# Nanobody mutants against flavohemoprotein

The target was flavohemoprotein: MLLALELMPVPMTTVETVRESYARCRQNPDFFDAFYDHFARKSSEIGPLFSNTDMQKQNELLSDAIVSLISFAKGDSAARQHIEEIRLSHDRYQLNIKPKWYPFWIEALLDTIKESDPDCTPELLENWQTVIQPGIDHILSFHSGVRRDESAE

The starting nanobody, numbered sequentially along its chain, was: QVQLQESGGGLVQAGGSLRLSCAASGRTFSTFRMGWFRQAPGKEREFVAAISVEFGLTNYADSVKGRFTISRDNAKNTVYLQMNSLKPEDTAVYYCAAAPRRERGRTNRYWGQGTQVTVSS

A model of the two together, with the target as the first chain:
């Protein structure tokens, strides 16, 4: 009954498919700005979070996060460290994302890929979610045996 | 299609200010982002500033942060670039650009004709 899902990394061919898709998406010079437009549309509470944000710096953080999520799926140690830093910070500056927004964050990313990748198919979007989900799950992890220090009373 | 019409360029002394306008017209107002690029003689066209049409999210090139402000008036389908503390190196043709939504695979920006800004010392 004890199962460690992290023991089975995503297949390398799926990771490479997603990496190639990301490279195609990056030929859209408006990719990151389009992401934030999709994200802000998911909830009226999201847009105001960015109203005084340096969006150039925010786009760089998003780019780094996407690369790290893709590399996390194949067990890359630098990506694991970066994803752990995101998990611990939850700070507005990092990704400006509270845990409750991650489903919308994923949806916005998939919407942006759909409009940016000329080779996009429904299967490619499923591969994207498969590849990024392990890192997102790690970011949202609060209760493996590692963590119970936020019992403020 | 979308047509973009710039105005407000001209000659100004260093330290002065100008306000550029870009009015959008045409069939599609599905444009999600509008902004400004500039091209000086002998240089590549470079990004200056952009704004999200619906949500007002702004982005600036490092060289203009703190001096330039982009804003929008959605009722007029117009964006503005307020340029303060102008320097001779700001001399360029300024182009309005618009990024449409729903481009399959590639974003084809729309471009205006450009307006000359000249900053004399």

All structures and outcomes described here were computed, and none was measured in an experiment.

1. With p.Thr107Ile in CDR3, the modelled interaction got much weaker. The threonine had formed a hydrogen bond with Asn28 in a target loop, and the mutant could not be placed reliably on the target. Isoleucine keeps the branched shape but lacks the hydroxyl, so losing that polar contact was a plausible cause.

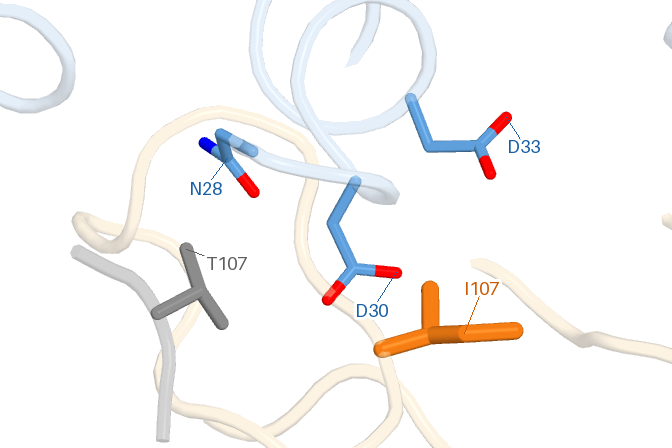
The p.Thr107Ile mutant is laid onto the earlier pose, with the old side chain gray, the new one orange and target Asn28, Asp30 and Asp33 blue. The close-ups each come from a single predicted structure, whose polar contacts are dashed; the text goes by what most predictions agree on, which may be fewer bonds.

2. The change p.Gly105Glu, also in CDR3, greatly weakened the modelled interaction. The glycine backbone had been hydrogen-bonded to the backbone of target Glu115, and no dependable pose emerged for the mutant. Glutamate may have restricted the loop's conformation or brought unwelcome negative charge close to target Glu115 and Asp117.

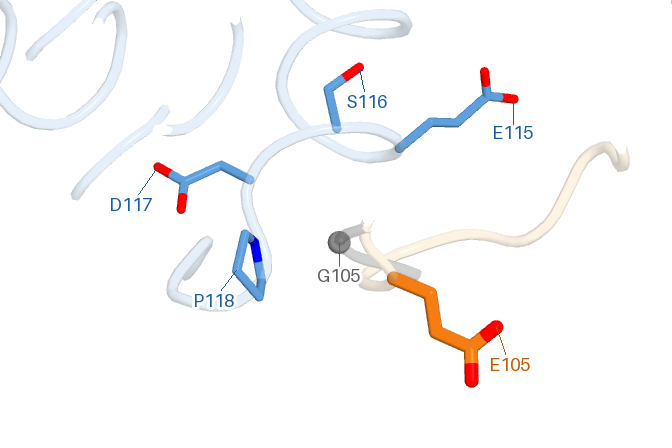
The p.Gly105Glu site is shown with target Glu115, Ser116, Asp117 and Pro118.

3. In CDR2, p.Leu57Trp made the modelled interaction stronger, and this mutant became the working design. Leucine had rested against target Phe50 and Met55. Tryptophan kept Phe50, reached target Tyr36, Ala40 and Gly47, and formed a hydrogen bond to the Gly47 backbone, so the broad indole apparently suited this largely hydrophobic patch. Elsewhere, binder Arg102 gained a hydrogen bond to target Asn28, while binder Asn59 lost its packing against target Met55 and Gln56, and binder Lys65 its salt bridge to target Asp54.

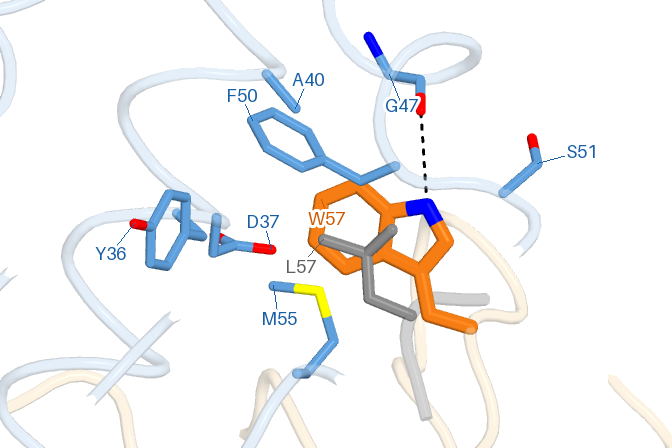
The p.Leu57Trp change is shown among target residues including Tyr36, Ala40, Gly47, Phe50 and Met55.

4. The CDR1 change p.Phe32Leu left the modelled interaction much weaker than in the new working design. Phenylalanine had lain across target Asp30, Asp33, Ala34 and Asp37. Leucine retained all but Asp30, and binder Asn59 regained contact with target Met55. These small differences hardly explained so large a drop, though a flat ring may cover the helix surface better.

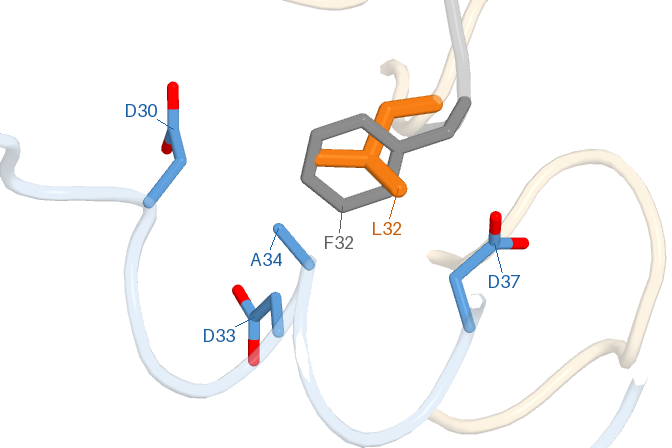
Target Asp30, Asp33, Ala34 and Asp37 are drawn around p.Phe32Leu.

5. After p.Trp57His, the modelled interaction weakened sharply. The indole had touched target Tyr36, Ala40, Gly47 and Phe50, whereas the histidine mutant gave no trustworthy pose. Histidine can also donate a hydrogen bond, which suggested that tryptophan's size and hydrophobic surface mattered more than its bond to Gly47 alone.

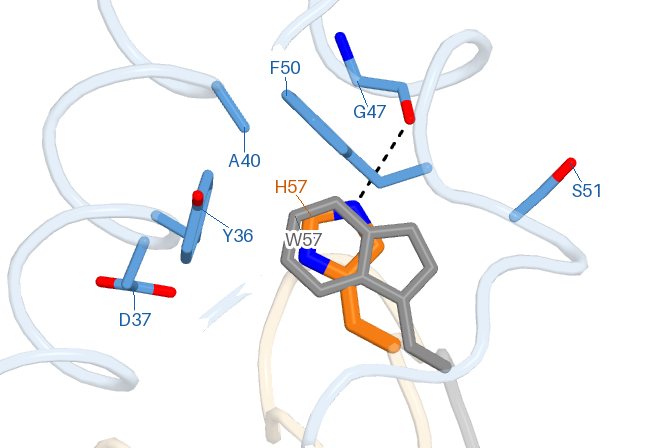
The p.Trp57His site appears with target residues including Tyr36, Ala40, Gly47 and Phe50.

6. The p.Phe32Ala mutant had a far weaker modelled interaction. A methyl group replaced the ring that had covered target Asp30, Asp33, Ala34 and Asp37, and the binder's placement became uncertain. Alanine was probably too short to preserve even the packing that leucine had managed.

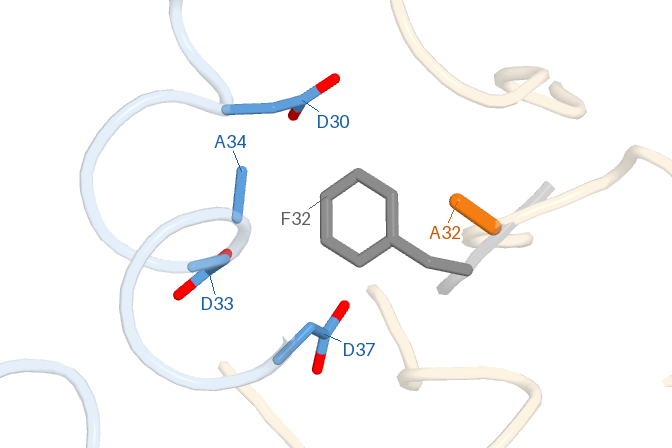
The p.Phe32Ala change is drawn beside target Asp30, Asp33, Ala34 and Asp37.

7. Introducing p.Glu54Trp into CDR2 made the modelled interaction much weaker. Glutamate lay against target Arg41 in the working design and had formed a salt bridge with it in the starting one. The mutant had no reliable pose to inspect, but the bulky, neutral indole presumably sacrificed the charge match and may have crowded the site.

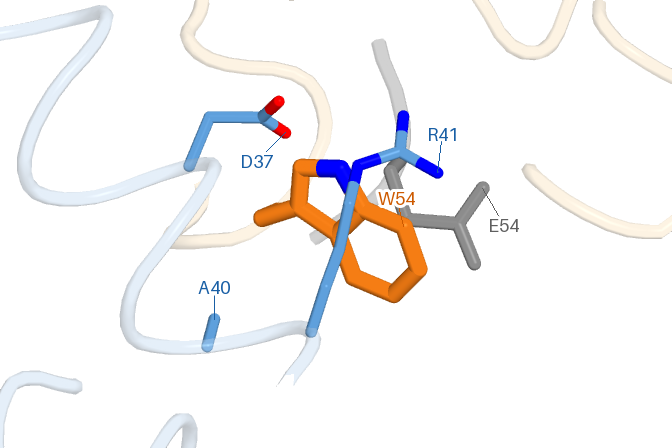
Target Asp37, Ala40 and Arg41 are shown at the p.Glu54Trp site.

8. With p.Arg101Tyr in CDR3, the modelled interaction got stronger, and the change joined Trp57 in the working design. Arginine had formed salt bridges with target Asp37 and Glu115 and touched His38, but it also sat near the positive charge of target Arg41. Tyrosine hydrogen-bonded to both Asp37 and Arg41 while packing against Asp37, His38 and Glu115. Turning a repulsive neighbour into a partner seemed to outweigh the lost salt bridges.

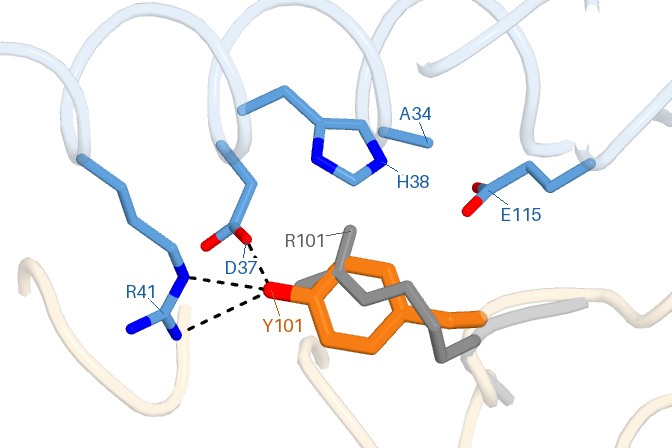
The p.Arg101Tyr change is shown with target Ala34, Asp37, His38, Arg41 and Glu115.

9. At the next position, p.Arg102His weakened the modelled interaction considerably. Arginine had hydrogen-bonded to target Asn28 and lain against both Asn28 and Glu115. Histidine only grazed Glu115, and the backbone hydrogen bond between binder Arg104 and target Glu115 disappeared. The shorter, mostly neutral side chain probably could not span the same gap.

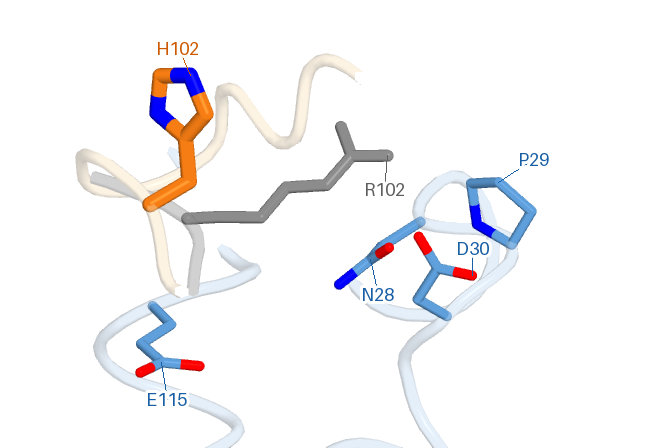
The p.Arg102His site is drawn with target Asn28, Pro29, Asp30 and Glu115.

10. The CDR2 pair p.Ser52Lys/p.Asn59Glu gave a much weaker modelled interaction. Serine had only brushed target Asp37, and asparagine target Asp54 and Gln56, yet the mutant could not be positioned with confidence. Lysine might have been too large, or glutamate repelled by Asp54, but neither change was tested alone.

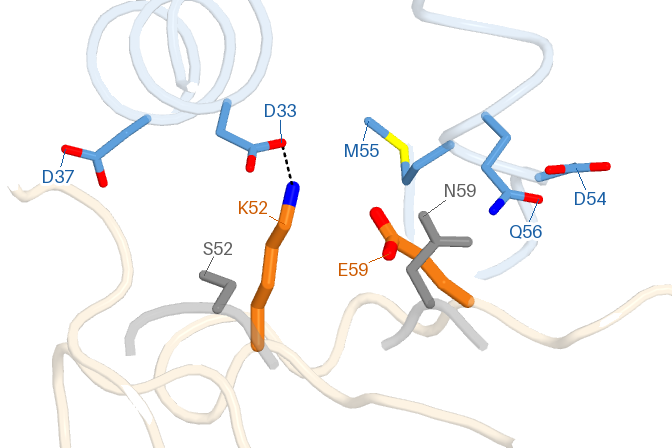
Both p.Ser52Lys/p.Asn59Glu sites appear with target Asp33, Asp37, Asp54, Met55 and Gln56.

11. Under p.Phe32Ile, the modelled interaction became far weaker. The ring had been resting on target Asp33, Ala34 and Asp37, and its replacement yielded no convincing complex. Isoleucine is also hydrophobic, so the position seemed to depend on size or flatness as well.

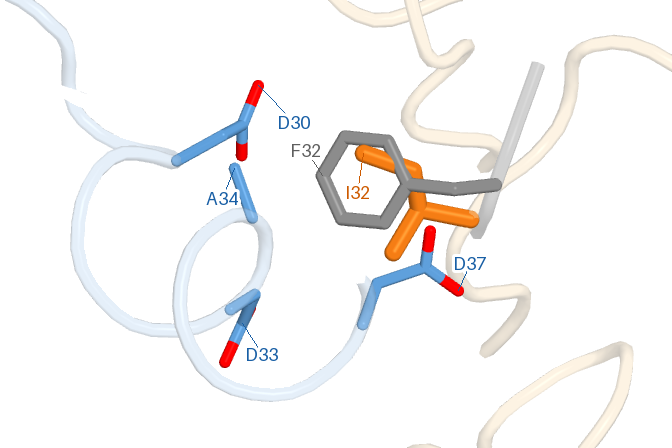
Target Asp30, Asp33, Ala34 and Asp37 are shown next to p.Phe32Ile.

12. Combining p.Arg102Thr/p.Arg104Ser in CDR3 greatly weakened the modelled interaction. Binder Arg102 had hydrogen-bonded to target Asn28, and the Arg104 backbone to that of target Glu115. In the mutant's shifted pose, threonine merely skimmed target His38 and Glu115, and serine target Lys114. Binder Arg33 traded its salt bridge with target Asp33 for bridges to Asp30 and Glu115, while binder Phe32 left target Asp33 and binder Glu54 left target Arg41. Losing long, positive side chains beside an acidic surface was a likely cause, though their contributions could not be separated.

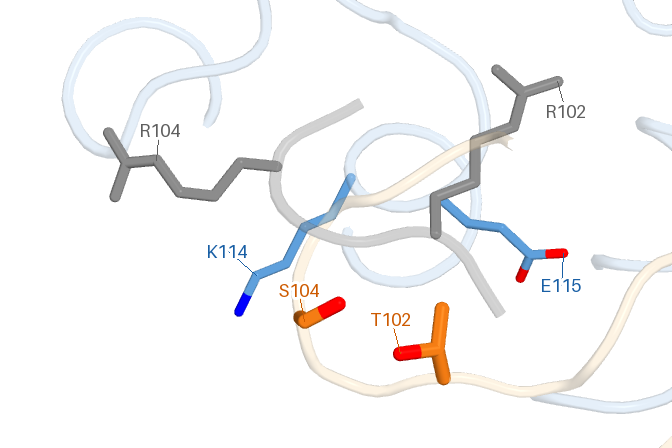
The p.Arg102Thr/p.Arg104Ser changes are shown near target Lys114 and Glu115, with the old binder laid onto the new pose.

13. For p.Phe32Leu/p.Arg102Lys, the modelled interaction got weaker. The pose moved, leaving leucine without a stable contact where phenylalanine had covered target Asp33, Ala34 and Asp37. Lysine made only glancing contact with target His38, in place of arginine's hold on Asn28 and Glu115. Binder Phe55 lost its packing and Tyr101 its hydrogen bond with target Asp37, although binder Ser30 gained a backbone hydrogen bond with target Arg41 and binder Arg33 switched from target Asp33 to Asp30. Leucine had already done poorly alone in an earlier design, so lysine's own effect remained unclear.

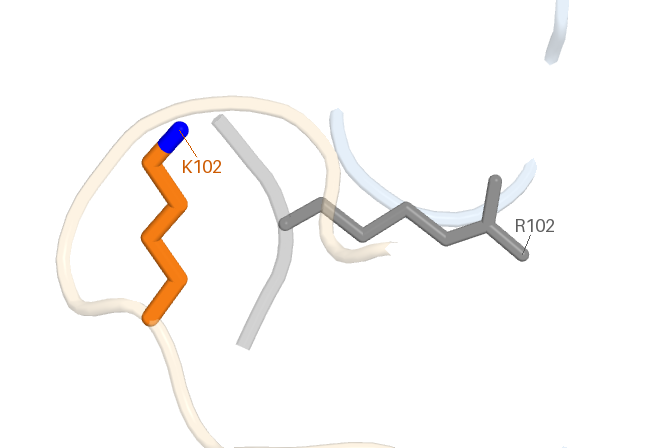
The p.Arg102Lys change is shown with the old binder laid onto the new pose and no target residue near enough to draw.

14. The change p.Phe32Val produced a much weaker modelled interaction. With the ring gone from target Asp33, Ala34 and Asp37, no reliable pose was found. Like leucine, alanine and isoleucine, valine probably offered too little flat surface to the helix.

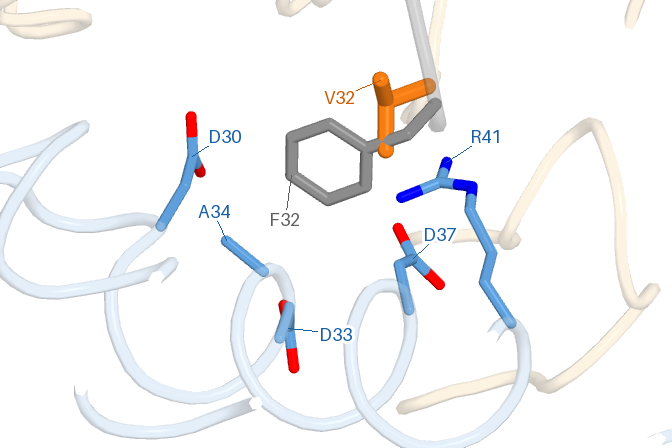
The p.Phe32Val site is drawn with target Asp30, Asp33, Ala34, Asp37 and Arg41.

15. In CDR1, p.Thr31Ile/p.Arg33Lys strengthened the modelled interaction, and both changes entered the working design. Neither threonine nor isoleucine at binder position 31 made a lasting contact with the target. Arginine had formed a salt bridge with target Asp33, whereas lysine bridged both Asp30 and Asp33. A better fit between these carboxylates was a reasonable explanation, but an indirect effect of isoleucine could not be excluded.

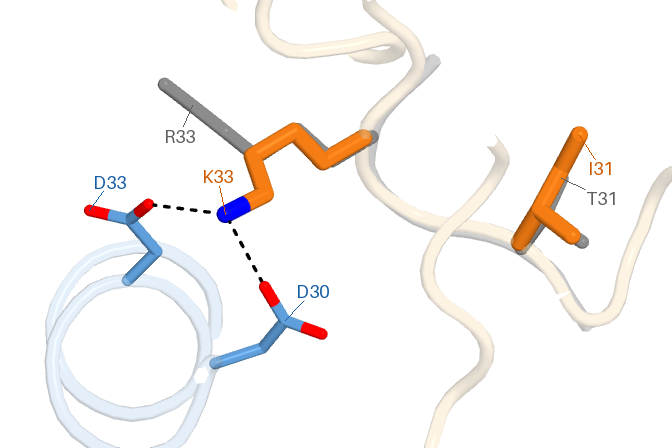
The p.Thr31Ile/p.Arg33Lys changes appear with target Asp30 and Asp33.

The best design overall carried p.Thr31Ile/p.Arg33Lys/p.Leu57Trp/p.Arg101Tyr. Its modelled interaction was much stronger than that of the starting nanobody, and its interface was predicted with confidence.

Its sequence was: QVQLQESGGGLVQAGGSLRLSCAASGRTFSIFKMGWFRQAPGKEREFVAAISVEFGWTNYADSVKGRFTISRDNAKNTVYLQMNSLKPEDTAVYYCAAAPYRERGRTNRYWGQGTQVTVSS

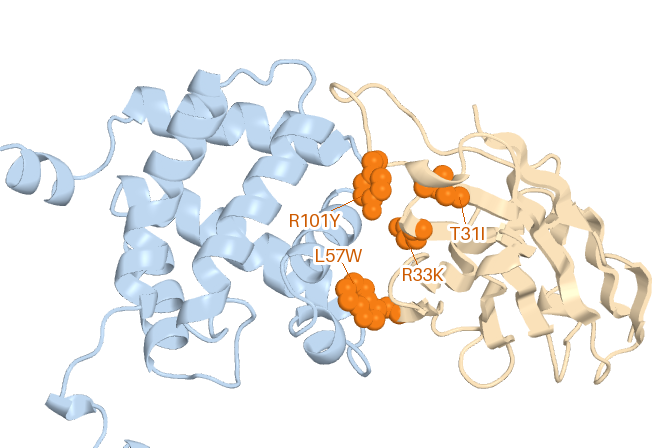
The whole final complex is shown with the target pale blue, the binder pale orange and the side chains that differ from the start as orange spheres.

Against this target, the predictions favored aromatic side chains at three binder positions. Phe32 lay across target Asp33, Ala34 and Asp37, Trp57 covered the patch around target Tyr36, Phe50 and Met55, and the neutral Tyr101 linked target Asp37 and Arg41. Binder Phe55 added packing against the same helix, although it was never varied.

Around these rings, the predictions favored charge matched to the local surface: binder Lys33 at target Asp30 and Asp33, the unvaried binder Arg109 at target Asp30, and binder Glu54 beside target Arg41. In CDR3 they favored a long Arg102 reaching target Asn28 and Glu115, glycine at 105 and a polar threonine at 107. The changes to avoid were aliphatic replacements at binder position 32, histidine at 57, tryptophan at 54, shortening at 102, glutamate at 105, isoleucine at 107, and positive charge next to target Arg41.